# Mutating a nanobody against an EGF-like domain-containing protein

The target, a Bacteroidota EGF-like domain-containing protein (possibly one domain of it): MSLSMALLMGMIACQRPAERACNPPCRYDAPCIDGACQCPLPFEGTSCESDARDRFTGTWEGRRRCGGIRSGLRYTIWRHDSLLLFMNIAGSFYGSAEETLQIRLLDPYQIQIPPQILRDTPLYVSGYGEQRRDSLILRLQVQGGANRIDTCYWDLKKR

The starting nanobody: QVQLVESGGGLVQAGGSLRLSCAVSGRTFSILLVGWFRQAPGKEREFVATIIWKGGSTLYADSVKGRFTISRDTAKNMVFLQMNSLKIEDTALYYCAVLTSKRPRIVTEAEYYAYWGQGTQVTVSS

Predicted complex (target, then binder):
């Protein structure tokens, strides 16, 4: 078949790069491309040995600003039982009632709070967070009747 | 036990308008919000809009914001989706759905909605 003759003439001038192995081998069957593990989120590290969710899990304490400032607020974050990109966060997000929200990992340092309903005062809540050094910064919007939106900020430290 | 019946789908030219209705019956006192979702061939079901039943607050997907309006009539247990400035990419099977959970849930994710209608087809032609 003459197709190979045309490809062979072009290929003589072009050499394929040698594929580099990953050492240590990539965990979770992650692809190894040119010596680098292609770790799927939430996994990270040279061999995909770490879980980016773990920089968020645990107990966090700090302050919330929704117009006024409230300090000494406590939040607990833990992994979702089955969904690798999700975690739960429990604490007070609007007013004093304790709520549990689902949060989604966007990249190793950022989370989304997807649009959700607070249970006792039906309000939409949504927003984003970022883990920076020893702080977790949250910015949430709370939307209720007449579509009024309040923007609230958190600055939390890991305990 | 909540039952949902969509109506108002059809064939419409691009740039046109269509109004979908969703009749809700059964144990309606448990409704927290009603949402519209759509599914185009070969695609996953996607969020379109929701309305909180009691307060009437609304949320829209970015792709329909400004073109679509969700509303409800609590006396008649009806939810509506007014669709204006329709585009070919709006072609889909449209479903209404009810969320009844007492705990906060992600309103843009179809898996959290307890009750669904059978859907009504919207086809937008050029």
């Amino acid at each position: 078949m003459s197709l190979s003759m045309a490809l062979l003439m072009g290929m003589i001038a072009c050499q394929r790069p040698a594929e580099r192995a990953c050492n240590p081998p990539c965990r979770y069957d992650a692809p190894c491309i040119d010596g680098a593990c292609q770790c799927p989120l939430p996994f990270e590290g040279t061999s995909c040995e770490s879980d980016a969710r773990d920089r968020f899990t645990g107990t966090w304490e700090g302050r919330r600003r929704c117009g006024g400032i409230r300090s000494g607020l406590r939040y607990t974050i833990w992994r979702h039982d089955s969904l690798l990109l999700f975690m739960n966060i429990a604490g007070s997000f609007y007013g004093s009632a304790e709520e549990t929200l689902q949060i989604r990992l966007l990249d190793p340092y950022q989370i989304q709070i997807p649009p959700q309903i607070l249970r006792d005062t039906p309000l939409y809540v949504s927003g984003y967070g970022e883990q920076r050094r020893d702080s977790l910064i949250l910015r949430l919007q709370v939307q209720g009747g007449a579509n009024r939106i309040d923007t609230c900020y958190w600055d939390l430290k890991k305990r | 036990q909540v039952q949902l019946v969509e109506s108002g789908g059809g064939l419409v030219q691009a740039g046109g308008s269509l109004r979908l209705s969703c009749a809700v019956s059964g144990r309606t006192f448990s409704i927290l919000l009603v949402g519209w979702f759509r599914q185009a061939p070969g695609k996953e079901r996607e969020f379109v809009a929701t309305i909180i039943w009691k307060g009437g607050s609304t949320l829209y997907a970015d792709s329909v914001k400004g073109r679509f309006t969700i509303s409800r009539d609590t006396a008649k247990n009806m939810v509506f989706l007014q669709m204006n400035s329709l585009k070919i990419e709006d072609t889909a099977l449209y479903y209404c759905a009810v969320l009844t959970s007492k705990r906060p849930r992600i309103v843009t994710e179809a898996e959290y909605y307890a009750y669904w209608g059978q859907g009504t087809q919207v086809t937008v032609s050029s």

The target site consists of strand residues F86, T100–Q102, Q116, I117, L123, Y124 and Q143–G145, with loop residues P114, P115, R119 and P122. The nanobody's CDR2 gathers around target Y124, CDR3 lies along target P114–I117, and L33 of CDR1 rests on target I117. Numbering is sequential along each chain, not an antibody scheme.

Every structure and binding outcome here is computed, not measured. Each step mutates the reference, meaning the best design so far.

## The CDR loops along target P114–Y124

Step 1 is L32→I/G55→H, which is predicted to bind better than the starting design. G55 only grazes target G145, whereas histidine lies against G144 and G145 and hydrogen bonds to the P122 backbone. Glycines leave a flat surface that plausibly suits a ring. I32 gains just a light touch on target I117, though its share cannot be separated out. This becomes the reference.

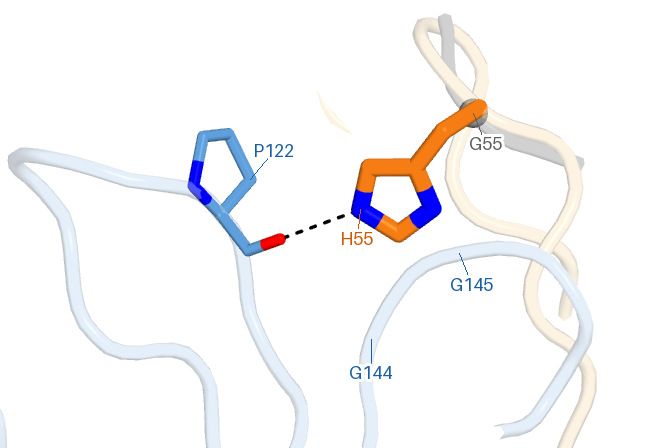
G55→H near target P122, G144 and G145, with the old side chain gray, the new one orange and target residues blue. Throughout, dashed lines are the polar contacts of just the one model drawn; only those that persist from model to model count as bonds in the text.

With R105→D/T108→Y in step 2, binding is expected to fall sharply. In the reference, R105 pairs backbone to backbone with target I117, and T108 sits on target P115. The variant has no reliable pose, so charge reversal and added bulk are only suspects.

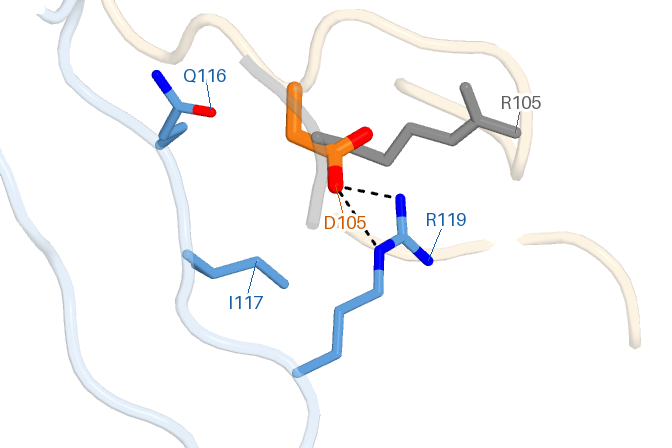
R105→D near target Q116, I117 and R119.

Step 3, S57→H/K102→R, gives a weaker predicted binder than the reference. H57 keeps the backbone bond to target Y124, but loses serine's bonds to Q143, G144 and N147. It takes over the target P122 backbone bond from H55, and T50 loses a bond to Y124, perhaps reflecting crowding in CDR2. Either side chain at binder 102 only brushes target R119.

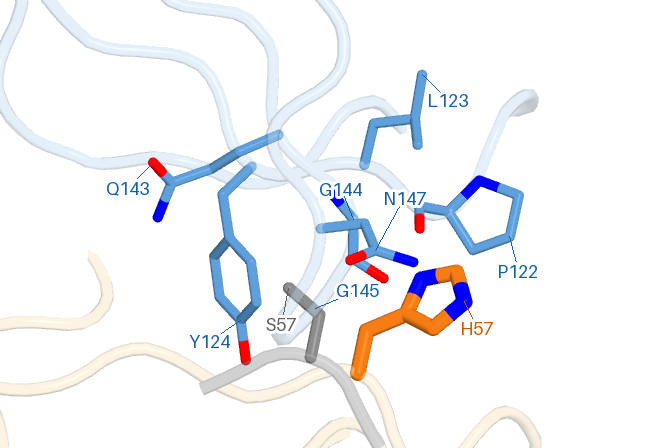
S57→H near target P122–Y124, Q143–G145 and N147.

In step 4, the prediction has L33→Y/S57→I binding far worse. Tyrosine enlarges the residue on target I117, while isoleucine removes the hydroxyl from a polar patch around target Q143. With no dependable pose, neither can be singled out.

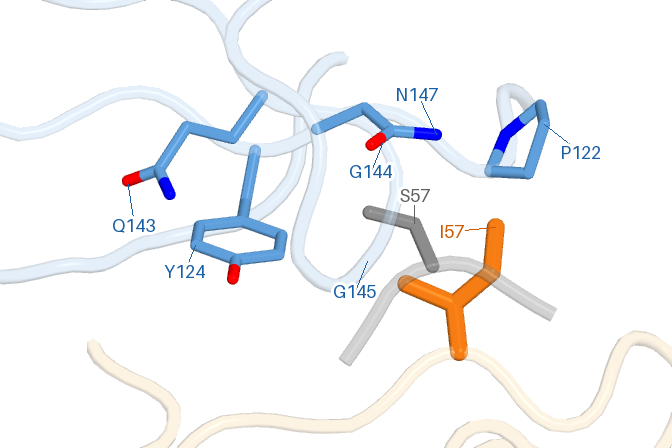
S57→I near target P122, Y124, Q143–G145 and N147.

After H55→G/P104→V in step 5, expected binding drops steeply. Glycine gives up the histidine's contacts, and V104 just reaches target I117 where proline lay against T100. Binder Y112 also loses its bond to target Q102. Proline's rigidity may help shape CDR3, but both loops change at once.

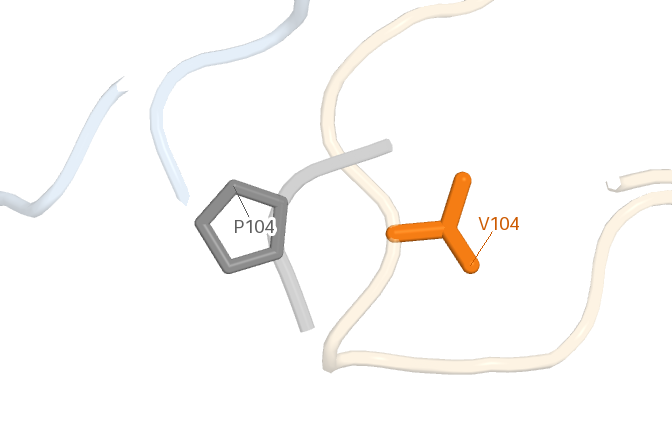
P104→V, with the old binder laid onto the new pose and no target residue close enough to draw.

Step 6 makes T58→L/V107→L, a much weaker binder in the model. T58 hydrogen bonds to target Q143 and N147, while V107 pairs with the P115 backbone and nestles against P115–I117 and Y124. Both are β-branched and favor an extended backbone, which leucine may support less well. The variant's pose is too uncertain to check.

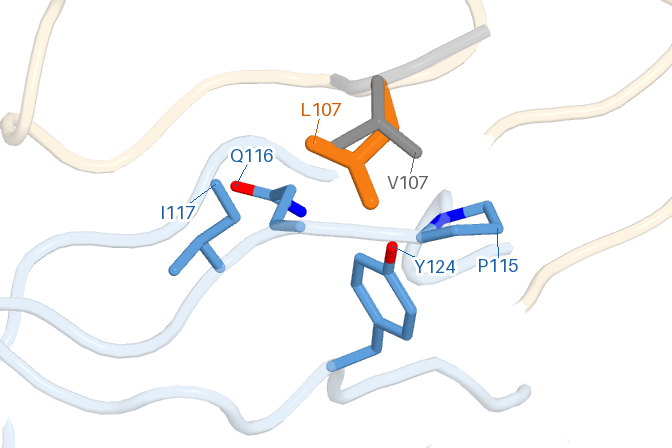
V107→L near target P115–I117 and Y124.

Step 7, T50→V/I106→Y, is predicted to bind far worse. Valine keeps threonine's shape but lacks the hydroxyl that bonds to target Y124. Tyrosine puts a large ring where I106 fits against target Q102, P114 and Q116. No trustworthy pose shows which matters.

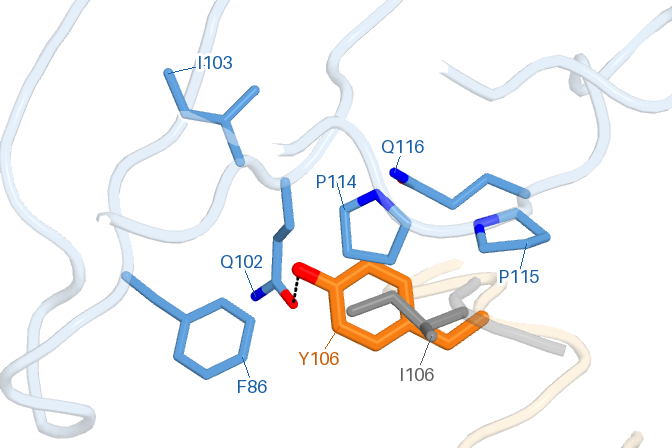
I106→Y near target F86, Q102, I103 and P114–Q116.

With H55→S/I106→R in step 8, binding is expected to decrease greatly. R106 reaches target F86 and hydrogen bonds to Q102, but no longer lies against Q116. S55 makes no lasting contact, and binder I52 leaves target L123. The new bond apparently does not repay the lost packing.

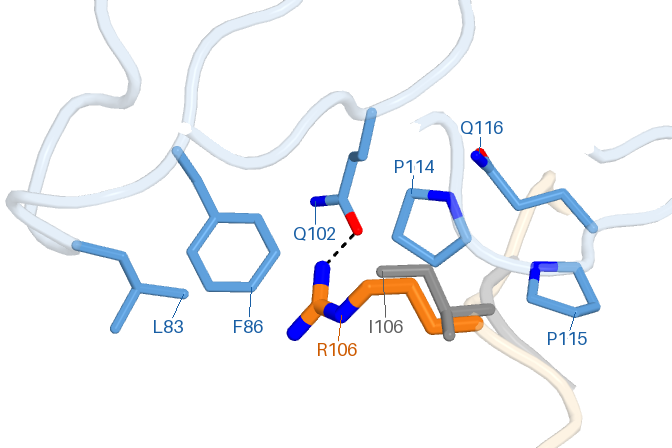
I106→R near target L83, F86, Q102 and P114–Q116.

## CDR2 and its neighbors around target Y124

Step 9, G56→S/L59→I, is the weaker binder by prediction. S56 skims target N147, and I59 covers target P115 and Y124 as leucine does. Binder T50 trades a hydrogen bond to Y124 for packing. These small shifts do not clearly explain the result.

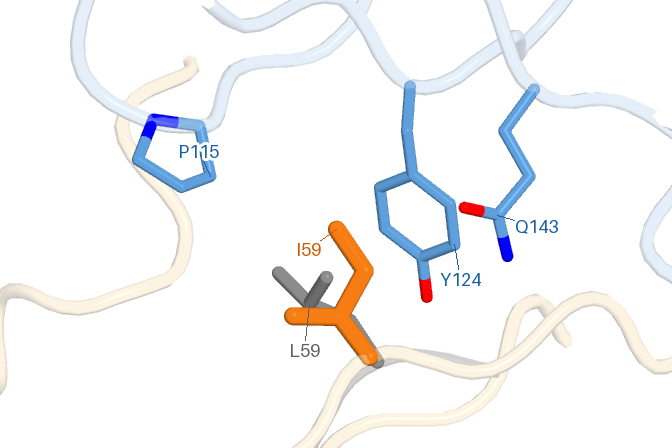
L59→I near target P115, Y124 and Q143.

In step 10, T58→I/R103→F binds worse according to the prediction. I58 loses threonine's bonds to target Q143 and N147, and neighboring S57 loses Q143 too. F103 settles on target T100, where arginine only grazed R119. That nonpolar contact seems a poor exchange for the polar ones.

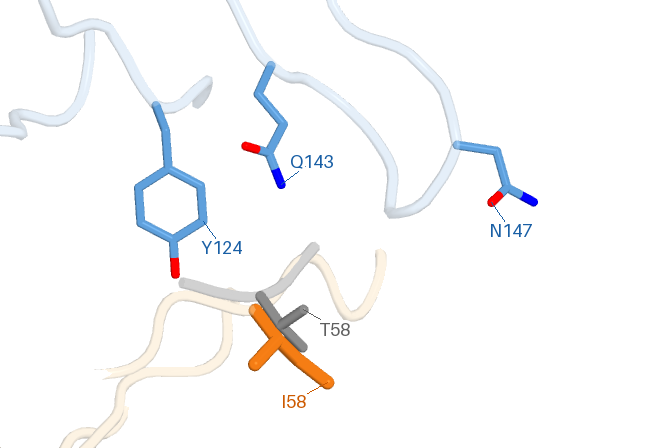
T58→I near target Y124, Q143 and N147.

Once L59→I/T108→R is made in step 11, expected binding falls a long way, and no reliable pose emerges. Both original residues touch target P115. Since I59 keeps its contacts in step 9, suspicion leans toward the long, charged arginine beside that nonpolar ring.

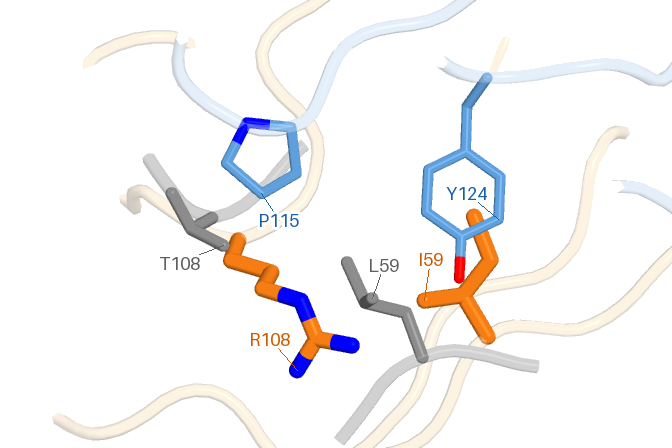
L59→I/T108→R near target P115 and Y124.

Step 12, I52→P/L59→V, yields a far weaker predicted binder, with no settled pose. I52 spans target I117 and P122–Y124. Proline shortens that reach and removes a backbone NH, while valine trims the other residue flanking Y124. Either could loosen the hydrophobic cluster.

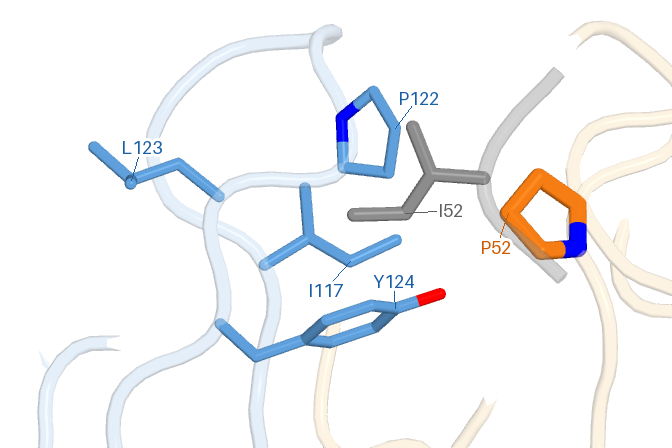
I52→P near target I117 and P122–Y124.

In step 13, the model has L33→F/L59→Y binding far worse. Aromatic rings replace the leucines on target I117 and on P115 and Y124. They may be too bulky, though the pose is too uncertain to tell. Steps 2 through 13 leave the reference unchanged.

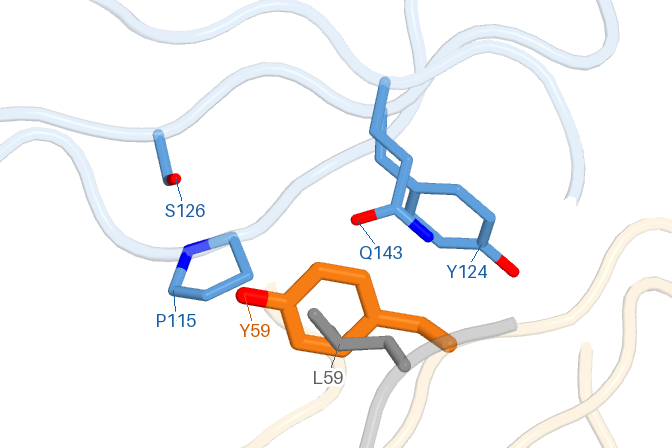
L59→Y near target P115, Y124, S126 and Q143.

## Loop edges facing target Q102, R119 and P122

With K102→R/R105→S in step 14, binding is expected to increase. R102 still only brushes target R119, and S105 swaps the backbone bond to target I117 for light contact with P115–I117. Binder L33 gains target Y124 and K54 gains P122, while L59 loses P115 and I106 loses Q102. Removing a positive charge near target R119 may help, but the contacts give no clear cause. Both mutations enter the reference.

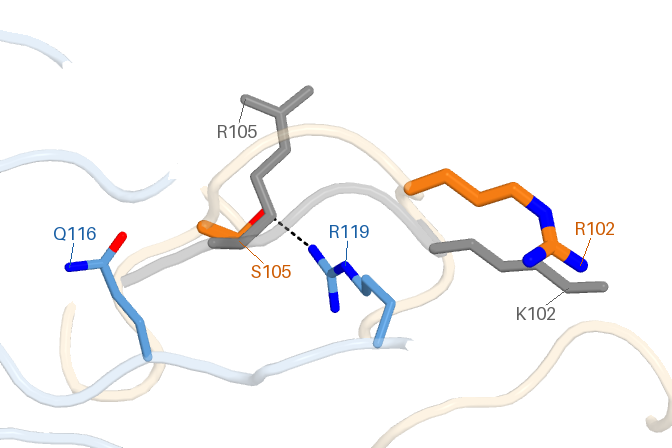
R105→S/K102→R near target Q116 and R119.

Step 15, K54→S/S57→H, is a stronger predicted binder than that reference. H57 gives up serine's side-chain bonds but lies against target Y124 and G144, keeping its backbone bond to Y124. S54 mostly withdraws from target P122, and H55 shifts onto it, losing its earlier contacts. H57 also appears in step 3, so its value seems to depend on context, perhaps on room freed by S54. The pair is carried forward.

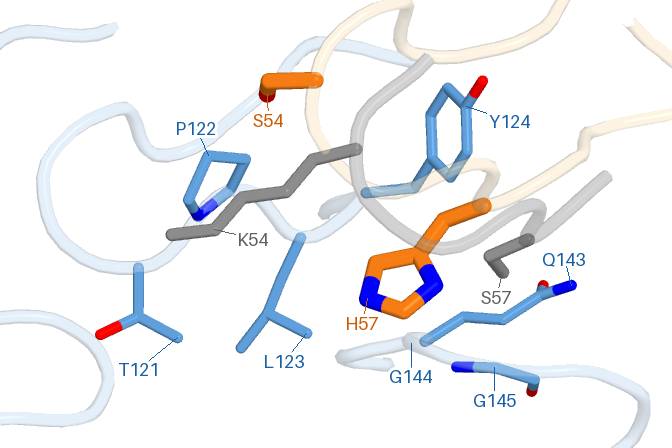
S57→H/K54→S near target T121–Y124 and Q143–G145.

In step 16, P104→K/Y112→A is predicted to bind far worse. Lysine still touches target T100, but loses proline's contact with L101 and its backbone bond to Q102. Alanine removes tyrosine's bond to that same glutamine. CDR3 probably loses both rigidity and anchoring.

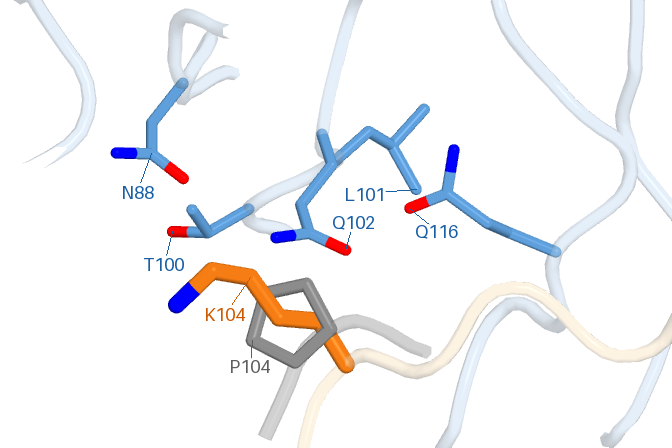
P104→K near target N88, T100–Q102 and Q116.

After T58→D/I106→Y in step 17, expected binding is much lower. D58 bonds to the target A146 backbone instead of holding Q143. Y106 keeps isoleucine's partners and adds a bond to target Q102, yet P104 loses its own bond there and H57 stops packing on target Y124. The new contacts appear to displace more useful ones.

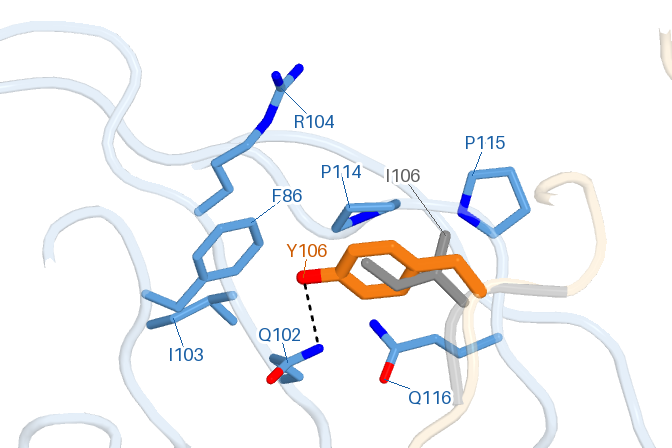
I106→Y near target F86, Q102–R104 and P114–Q116.

## What the target wants

The best design comes from step 15 and carries L32→I/K54→S/G55→H/S57→H/K102→R/R105→S. It has a confidently modelled interface and is predicted to bind far better than the start.

Its sequence: QVQLVESGGGLVQAGGSLRLSCAVSGRTFSIILVGWFRQAPGKEREFVATIIWSHGHTLYADSVKGRFTISRDTAKNMVFLQMNSLKIEDTALYYCAVLTSRRPSIVTEAEYYAYWGQGTQVTVSS

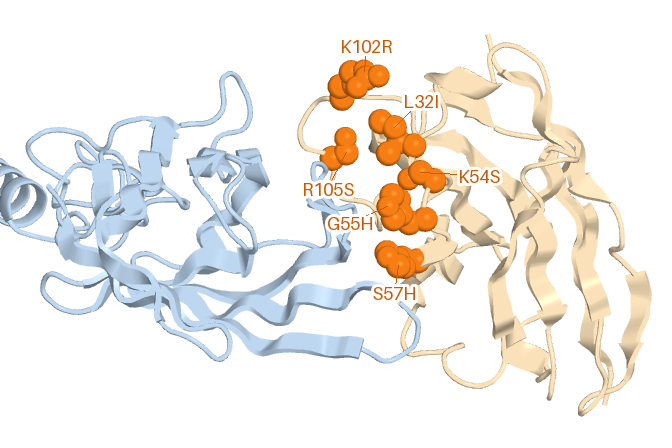
The final complex, target pale blue and binder pale orange, with side chains that differ from the start as orange spheres.

The predictions favor enclosing target Y124 with medium aliphatic side chains, binder L33, I52 and L59, backed by backbone bonds from T50, I52 and H57. Histidines at binder 55 and 57, alongside a small S54, cover target P122 and G144. Binder T58 holds target Q143 through its backbone.

In CDR3, they favor compact residues: P104 against target T100–Q102, I106 against F86, P114 and Q116, and V107 and T108 on P115. Binder Y112 supplies a hydrogen bond to target Q102, while the S101 and R103 backbones hold target R119.

They disfavor variants with aromatics at binder 33 or 59, large side chains at 106 or 108, glycine or serine at 55, or replacements for T58 or P104. Every mutation comes paired with another, so these preferences are inferences, and added contacts seem to help only when the surrounding fit survives.